# Fitting a minibinder to a tail fiber protein

A glutamine stands out at this site on the target, a tail fiber protein, offering a polar amide among strands lined with valine, alanine, serine and threonine. Facing it is a 67-residue minibinder with three helices.

Target sequence: MALNNFSNANFVFSLNGRVISDWGEAANPCNEEPMSPKATMRKGQGGNAVALDHPNPGRRVTLSLNPGGNDSAYVQGLFNSNAVVTCSKQQIGTLEAAVGTEGRIVNDGPVGRGGATNITDDVYIIEFNTWSGSKGG

Starting binder: SDKYPGISDEDLKAFKKQLKESKKRMSKKDLEKLKKIFEDILEDLKENGASDLAIEIVEITLEELFN

The two are predicted to dock like this:
């Protein structure tokens, strides 16, 4: 199980103060991406300066957790209670670190959306309005 | 916990343990750069009025990695 070795320890991730460690089989079990581009315009001085000096893209984090584990149950509880969440992520070796705030778990995985498989990772999508940090070194 | 009211004693213990283990696998130079990154994050959080929990998480991180 590749995620049970130091690849699981290649980053530290917490959600509302709880360290999440029961990562599933997905290759990127804690994936983050901008919800919208911070700057989509090229040479924004001429044509697109109106739109995009500094857009405030939120951040989407997708967690893939071992199905039915304690970490998955914890995250499900946050989803069920509509909790406002804060996360922290510290990557080892790349100097990537960030804190996301004003987050909400917006999707509790494929089981609630169709196409879910009960033998695969429990997947949660969390969208954060505020993201502070460095994305790599 | 008493010092970090938004975080249970159990969660705090687990968080500290993971931070200590990650610290062992970083060079002193990488830790110094990471300290700067988290200090900047803390400043951003305070300037933007972030929740007590967000600030607590960063303060725990700074304490365990650098003290």

All structures and binding outcomes here are computer predictions, not measurements. Each candidate is made from the working design, the best binder up to that point. Residues belong to the binder unless identified as the target's.

## The strands at target Val99 and Ser88

Candidate 1 makes L45S in helix 2, where Leu45 rests against target Val99. How would this change the interaction with the target?

Prediction: It would weaken it greatly. The model cannot place the binder with confidence, probably because a small, polar serine cannot cover the valine as leucine does.

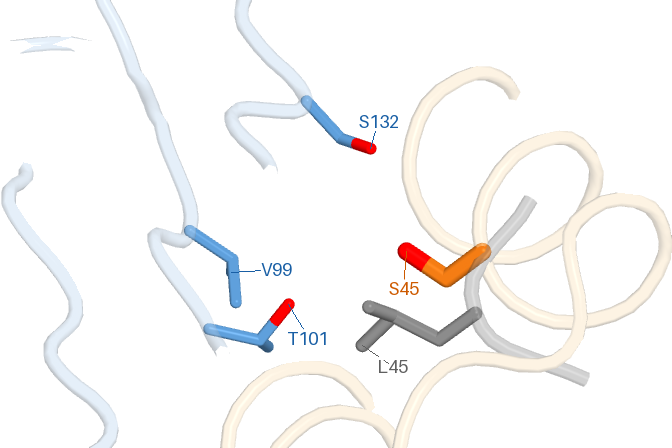
L45S near target Val99, Thr101 and Ser132, with the old side chain gray, the new one orange and target residues blue. Throughout, dashed lines are the polar contacts of just the one model drawn; the text counts only contacts that most of the models share.

Candidate 2 makes T61I in helix 3, where Thr61 has no lasting contact with the target. In which direction does affinity shift?

Prediction: Upward; affinity likely rises. Ile61 only grazes target Ser88, but contacts rearrange elsewhere: Leu34 and Ala54 reach target Leu95 and Thr86, respectively, while Arg25 loses a hydrogen bond to the target backbone. The more hydrophobic side chain may help indirectly, by changing how the helices sit. T61I enters the working design.

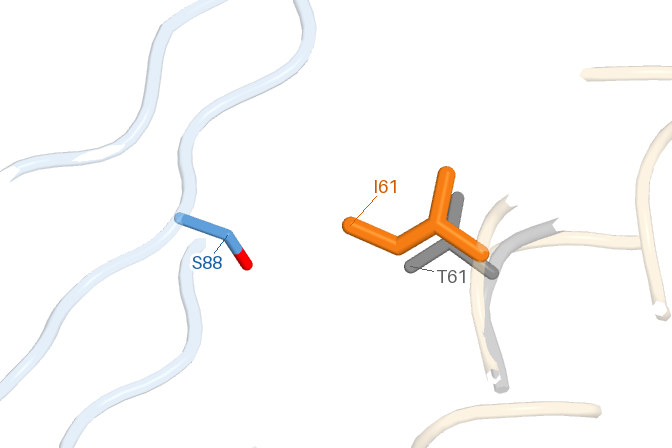
T61I beside target Ser88.

## Helix 1 and its surroundings

Candidate 3 makes S22I in helix 1. Ser22 hydrogen-bonds to target Gln90 and touches target Ile92. How does this edit rate for binding?

Prediction: Harmful, most likely. Ile22 meets target Val12, Gln90 and Ile92 but cannot make the hydrogen bond. Phe15 also leaves target Val12, and Met26 leaves target Gly93. With these neighbours, the extra bulk may be hard to accommodate.

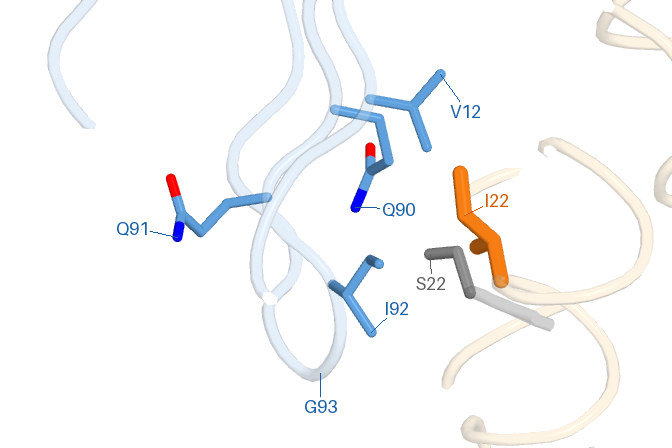
S22I among target Val12, Gln90 and Ile92.

Candidate 4 combines K17Y and L19E in helix 1 with A54Y in helix 3. Lys17 has no regular target partner, Leu19 brushes target Val12, and Ala54 sits against target Thr86. Does binding survive intact?

Prediction: No, it weakens sharply, and no reliable binding arrangement emerges. Glutamate may bring a charge into nonpolar surroundings, or tyrosine may overfill the alanine's space, but the effects cannot be separated.

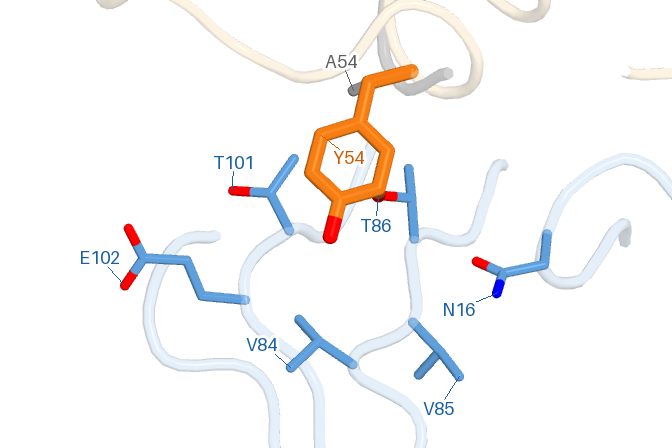
A54Y with target Asn16, Thr86 and Thr101.

Candidate 5 makes Q18W in helix 1, where Gln18 lies against target Val12 and Val19. Does this improve binding, or is it a liability?

Prediction: It is a serious liability, leaving the binder's placement uncertain. Although valines generally suit hydrophobic partners, the rigid indole ring is probably too large here.

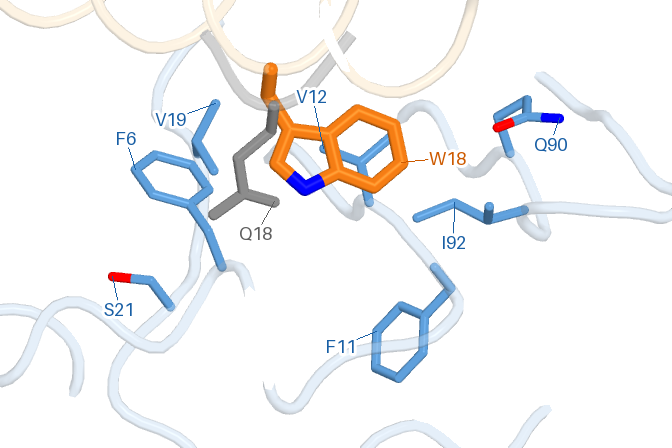
Q18W beside target Val12 and Val19.

Candidate 6 makes D11E in helix 1, where Asp11 leans on target Arg18. Does the binder now bind more or less avidly?

Prediction: Much less avidly, it seems. Glu11 only skims target Gly17 and Arg18, and Ile57 loses target Asn16. The charge is unchanged, so the added length may be responsible, though these modest shifts hardly explain so large a drop.

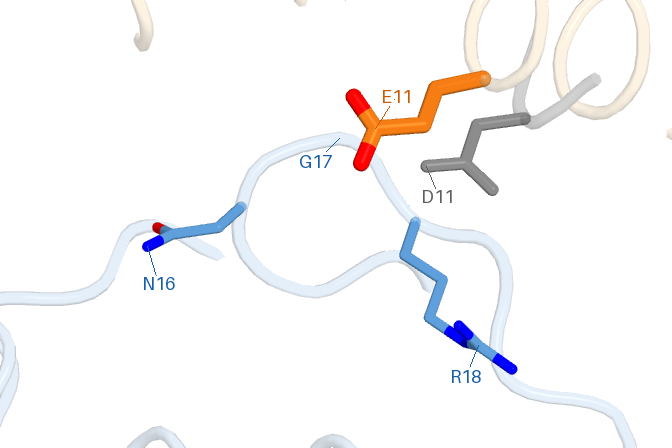
D11E beside target Asn16, Gly17 and Arg18.

## The nonpolar faces of helices 2 and 3

Candidate 7 makes I41E in helix 2, where Ile41 covers target Val99 and Ser132. How would this change the interaction?

Prediction: It would weaken it severely. The model finds no dependable complex. A likely cause is the cost of stripping water from a carboxylate to set it against valine.

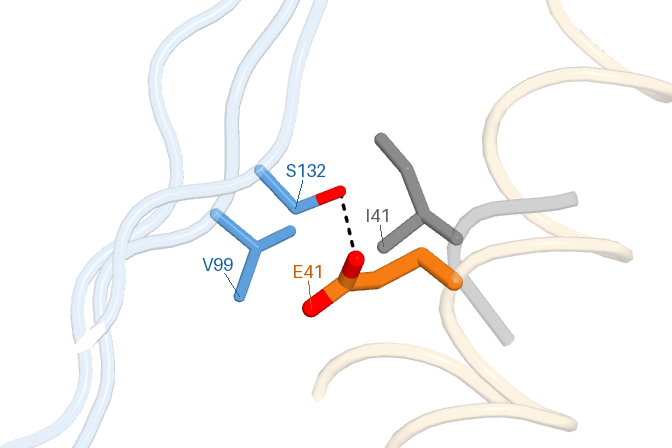
I41E facing target Val99 and Ser132.

Candidate 8 combines L34V, F38L and L53F. In helix 2, Leu34 touches target Gln90 and Leu95, and Phe38 touches target Gln90 and Ala97. In helix 3, Leu53 meets target Asn16. Which way does affinity move?

Prediction: Downward; affinity likely drops steeply, and the binder's position is unresolved. All three residues remain hydrophobic, which suggests that shape matters too, but no single edit can be blamed.

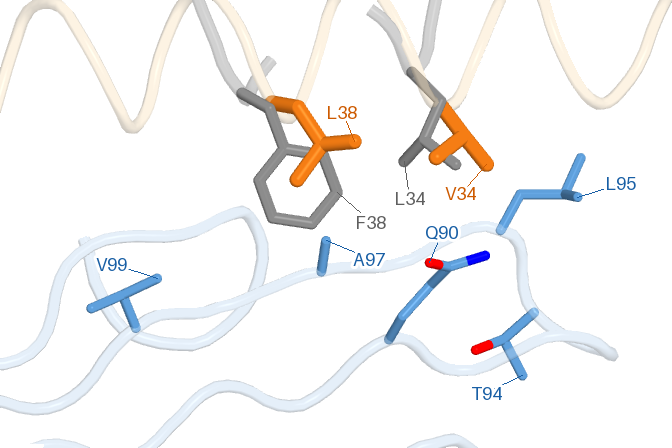
L34V and F38L near target Gln90, Leu95 and Ala97.

Candidate 9 combines M26N, I57Y and V58F. Met26, in a loop, contacts target Gly93 and Thr94. In helix 3, Ile57 contacts target Asn16, Gly17 and Thr86, and Val58 meets target Val99. How does this set rate for binding?

Prediction: Very harmful, most likely. No trustworthy docking remains. The new aromatic rings may crowd helix 3, and losing methionine's nonpolar surface could also contribute.

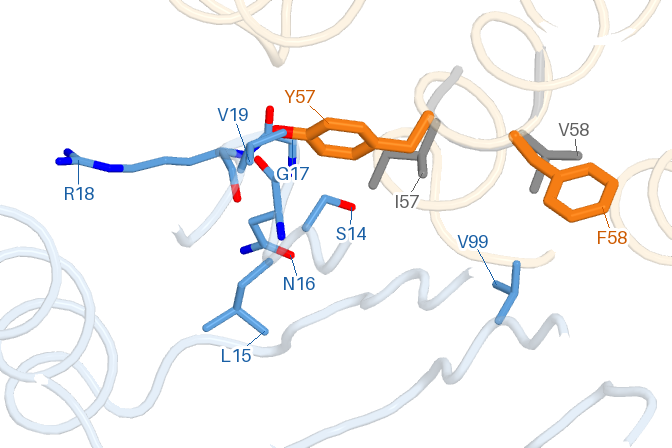
I57Y and V58F laid onto the earlier design's pose, near target Asn16, Gly17 and Val99.

Candidate 10 makes V58P, replacing that same valine opposite target Val99. Does binding survive intact?

Prediction: No, it weakens greatly. Pro58 keeps no consistent hold on the target, and neighbouring Ile57 loses target Asn16, Gly17 and Thr86. Proline lacks the backbone amide hydrogen that a helix uses, so it probably distorts this stretch.

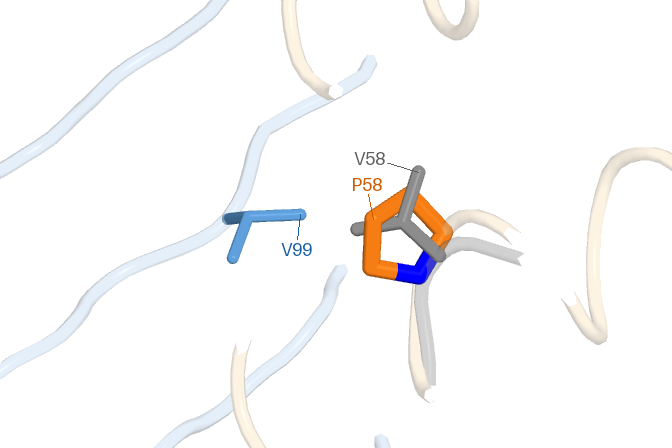
V58P opposite target Val99.

## Around target Gln90 and Thr86

Candidate 11 makes S22Q, replacing the serine that hydrogen-bonds to target Gln90 and touches target Ile92. Does this improve binding, or is it a liability?

Prediction: It is a liability. Gln22 still bonds to target Gln90 but gives up target Ile92, and Phe15, Met26 and Leu34 lose contacts. The bond alone is apparently not enough: like isoleucine, glutamine may be too bulky in this setting.

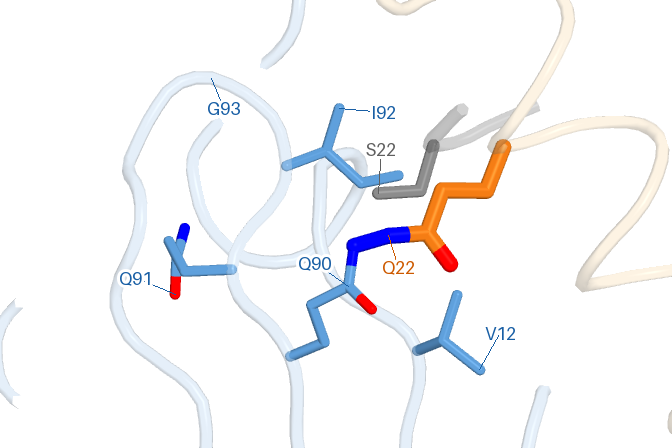
S22Q among target Val12, Gln90 and Ile92.

Candidate 12 combines Q18A, S22I and D30N. Gln18 touches target Val12 and Val19, Ser22 bonds to target Gln90, and Asp30 in helix 2 grazes target Leu95. Does the binder bind more or less avidly?

Prediction: More avidly, it seems. Ala18 retains both target valines, Ile22 rests on target Val12 and Gln90, and Asn30 settles against target Leu95. Since S22I alone is unfavorable, context matters. Alanine, a helical turn away, may make room for isoleucine, or removing the charge beside target Leu95 may help; neither is tested separately. All three edits join T61I in the working design.

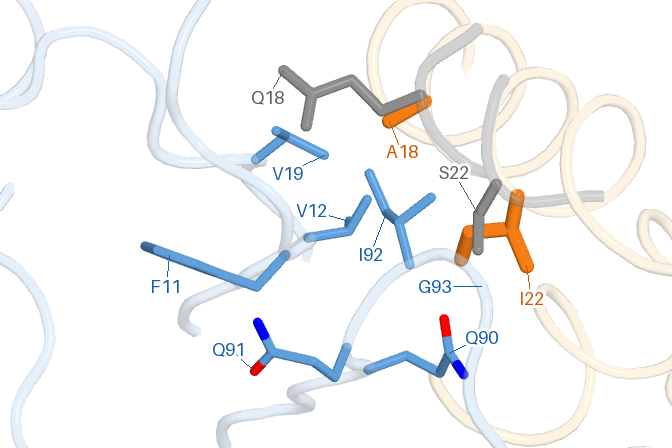
S22I and Q18A with target Val12, Val19 and Gln90.

Candidate 13 combines I7V, I22M and I57V. Ile7, in the opening loop, touches target Gly17; Ile22 meets target Val12 and Gln90; and Ile57 spans target Asn16, Gly17 and Thr86. How would the interaction change?

Prediction: It would weaken greatly. Val7 keeps its partner and Met22 adds target Ile92, but Val57 only brushes target Ser14, Gly17 and Ser88, and Ile37 loses target Ser134. Shortening residue 57 is a plausible cause, though the other edits may share responsibility.

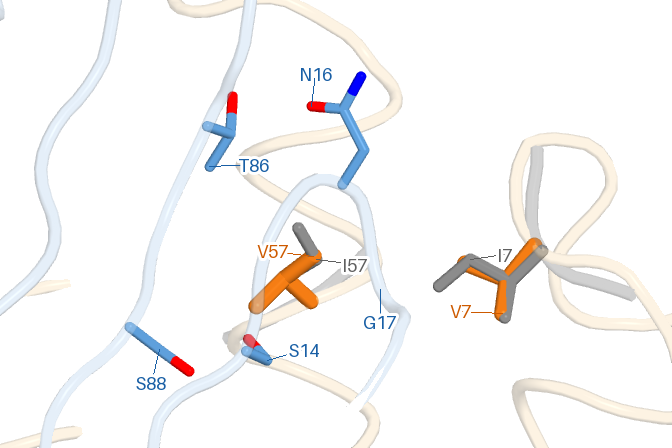
I57V and I7V near target Asn16, Gly17 and Thr86.

Candidate 14 makes A54Q in helix 3, where alanine's methyl group meets target Thr86. In which direction does affinity shift?

Prediction: Downward; affinity likely falls a long way. The model no longer settles on a bound position. Space here seems tight, which would also fit the result for the set containing A54Y.

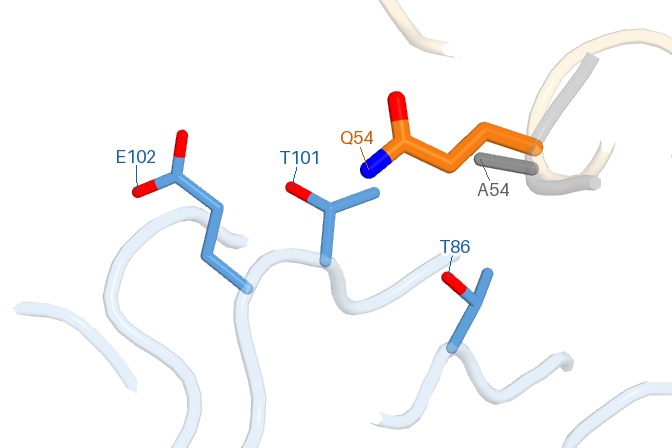
A54Q near target Thr86, Thr101 and Glu102.

## The target's Leu95–Val99 stretch and Gly17 loop

Candidate 15 combines D11Y, N30L and L34M. The original residues touch target Arg18, Leu95 and Gln90, respectively. How does this set rate for binding?

Prediction: Harmful, most likely. Each position keeps its partner, while Tyr11 adds target Gly17 and Tyr74, Leu30 adds target Gly93, and Met34 adds target Leu95. These contacts do not explain the decline; touching more of the target need not mean fitting it better.

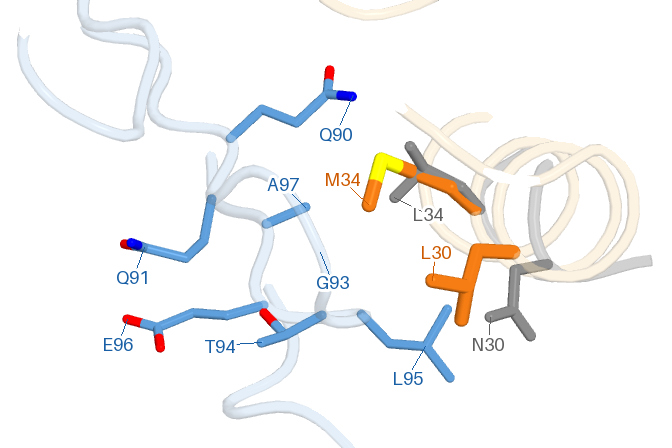
L34M and N30L near target Gln90, Gly93 and Leu95.

Candidate 16 makes F38W in helix 2, where the phenyl ring lies against target Gln90 and Ala97. Does binding survive intact?

Prediction: Yes, and it improves. Trp38 hydrogen-bonds to target Gln90 and covers target Ala97 and Val99. Ile41 gains target Ala97 and Gly133, and Asp44 bonds to target Ser132, although Val58 leaves target Val99. Indole probably suits this mixed patch by pairing a broad nonpolar face with a hydrogen-bond donor. F38W enters the working design.

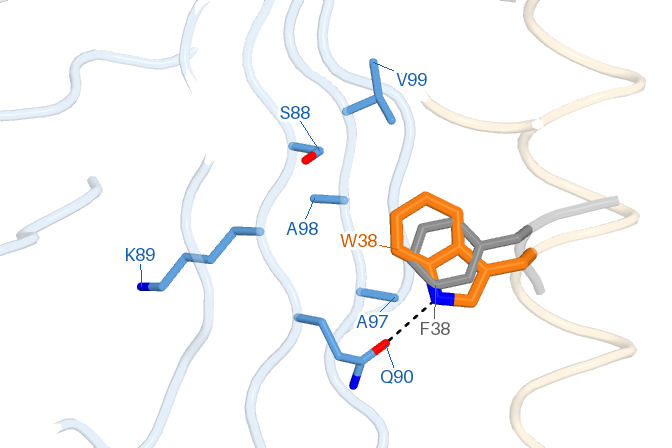
F38W facing target Gln90, Ala97 and Val99.

Candidate 17 combines W38Y, I41G and I61V. Trp38 bonds to target Gln90, both it and Ile41 cover target Ala97 and Val99, and Ile61 skims target Ser88. Does this set improve binding, or is it a liability?

Prediction: It is a major liability, with no convincing bound arrangement. Every edit shrinks a side chain, and glycine also tends to loosen helices, so together they may hollow out the binding face.

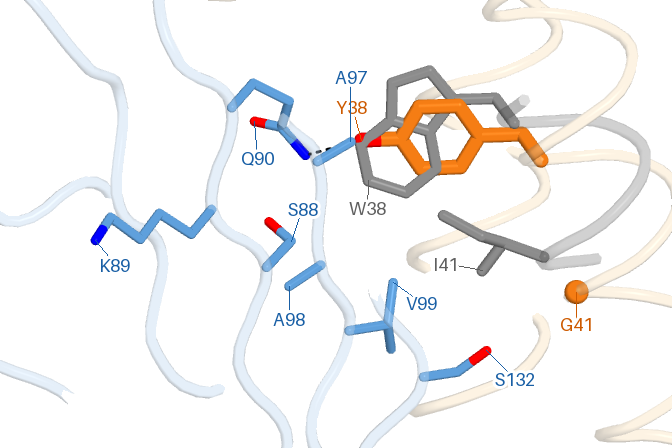
W38Y and I41G near target Gln90, Ala97, Val99 and Ser132.

Candidate 18 makes I7T in the opening loop, where Ile7 rests on target Gly17. Does the binder bind more or less avidly?

Prediction: Less avidly, it seems. Thr7 hydrogen-bonds to target Tyr74 and the backbone of target Asn16, and Asp11 forms a salt bridge with target Arg18. However, Ala18 leaves target Val12 and Val19, and Leu53 leaves target Asn16. The new polar bonds, which compete with water, may not repay the lost packing.

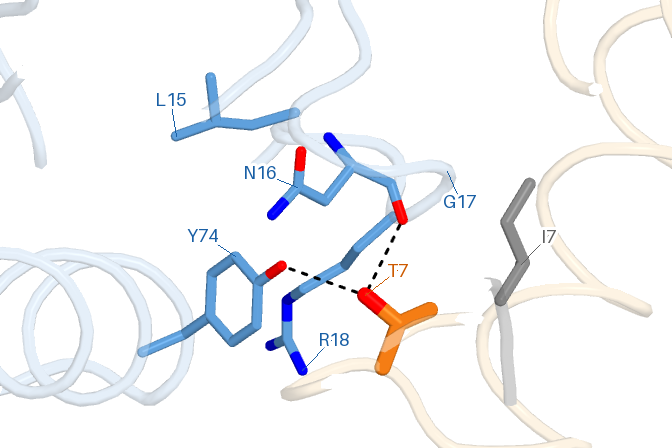
I7T with the old binder laid onto the new pose, near target Asn16, Gly17, Arg18 and Tyr74.

## The whole interface

The best design overall is candidate 16, carrying Q18A, S22I, D30N, F38W and T61I. It is predicted to bind far better than the starting binder.

Final binder: SDKYPGISDEDLKAFKKALKEIKKRMSKKNLEKLKKIWEDILEDLKENGASDLAIEIVEIILEELFN

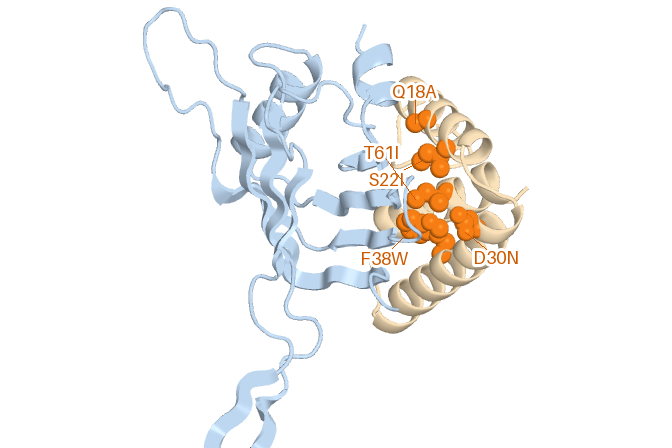
The final complex, with the target pale blue, the binder pale orange and side chains that differ from the start as orange spheres.

The predictions favor a hydrophobic helix 2 face over target Leu95, Ala97 and Val99, formed by Leu34, Ile37, Trp38, Ile41 and Leu45. Hydrogen bonds accompany it, from Trp38 to target Gln90 and from Asp44 to target Ser132.

Opposite target Val12, they favor small Ala18 and nonpolar Ile22, but only as tested together with neutral Asn30 in helix 2. Beside target Gly17 and Arg18, they favor nonpolar Ile7 and short Asp11. Helix 3 fares best with small Ala54 and branched Ile57 against target Thr86, and hydrophobic Ile61 further along.

They argue against serine at binder position 45, a negative charge at 41, bulky side chains at 18 or 54, proline at 58, and enlarging residue 22 on its own. An added hydrogen bond looks most useful when the surrounding packing is preserved.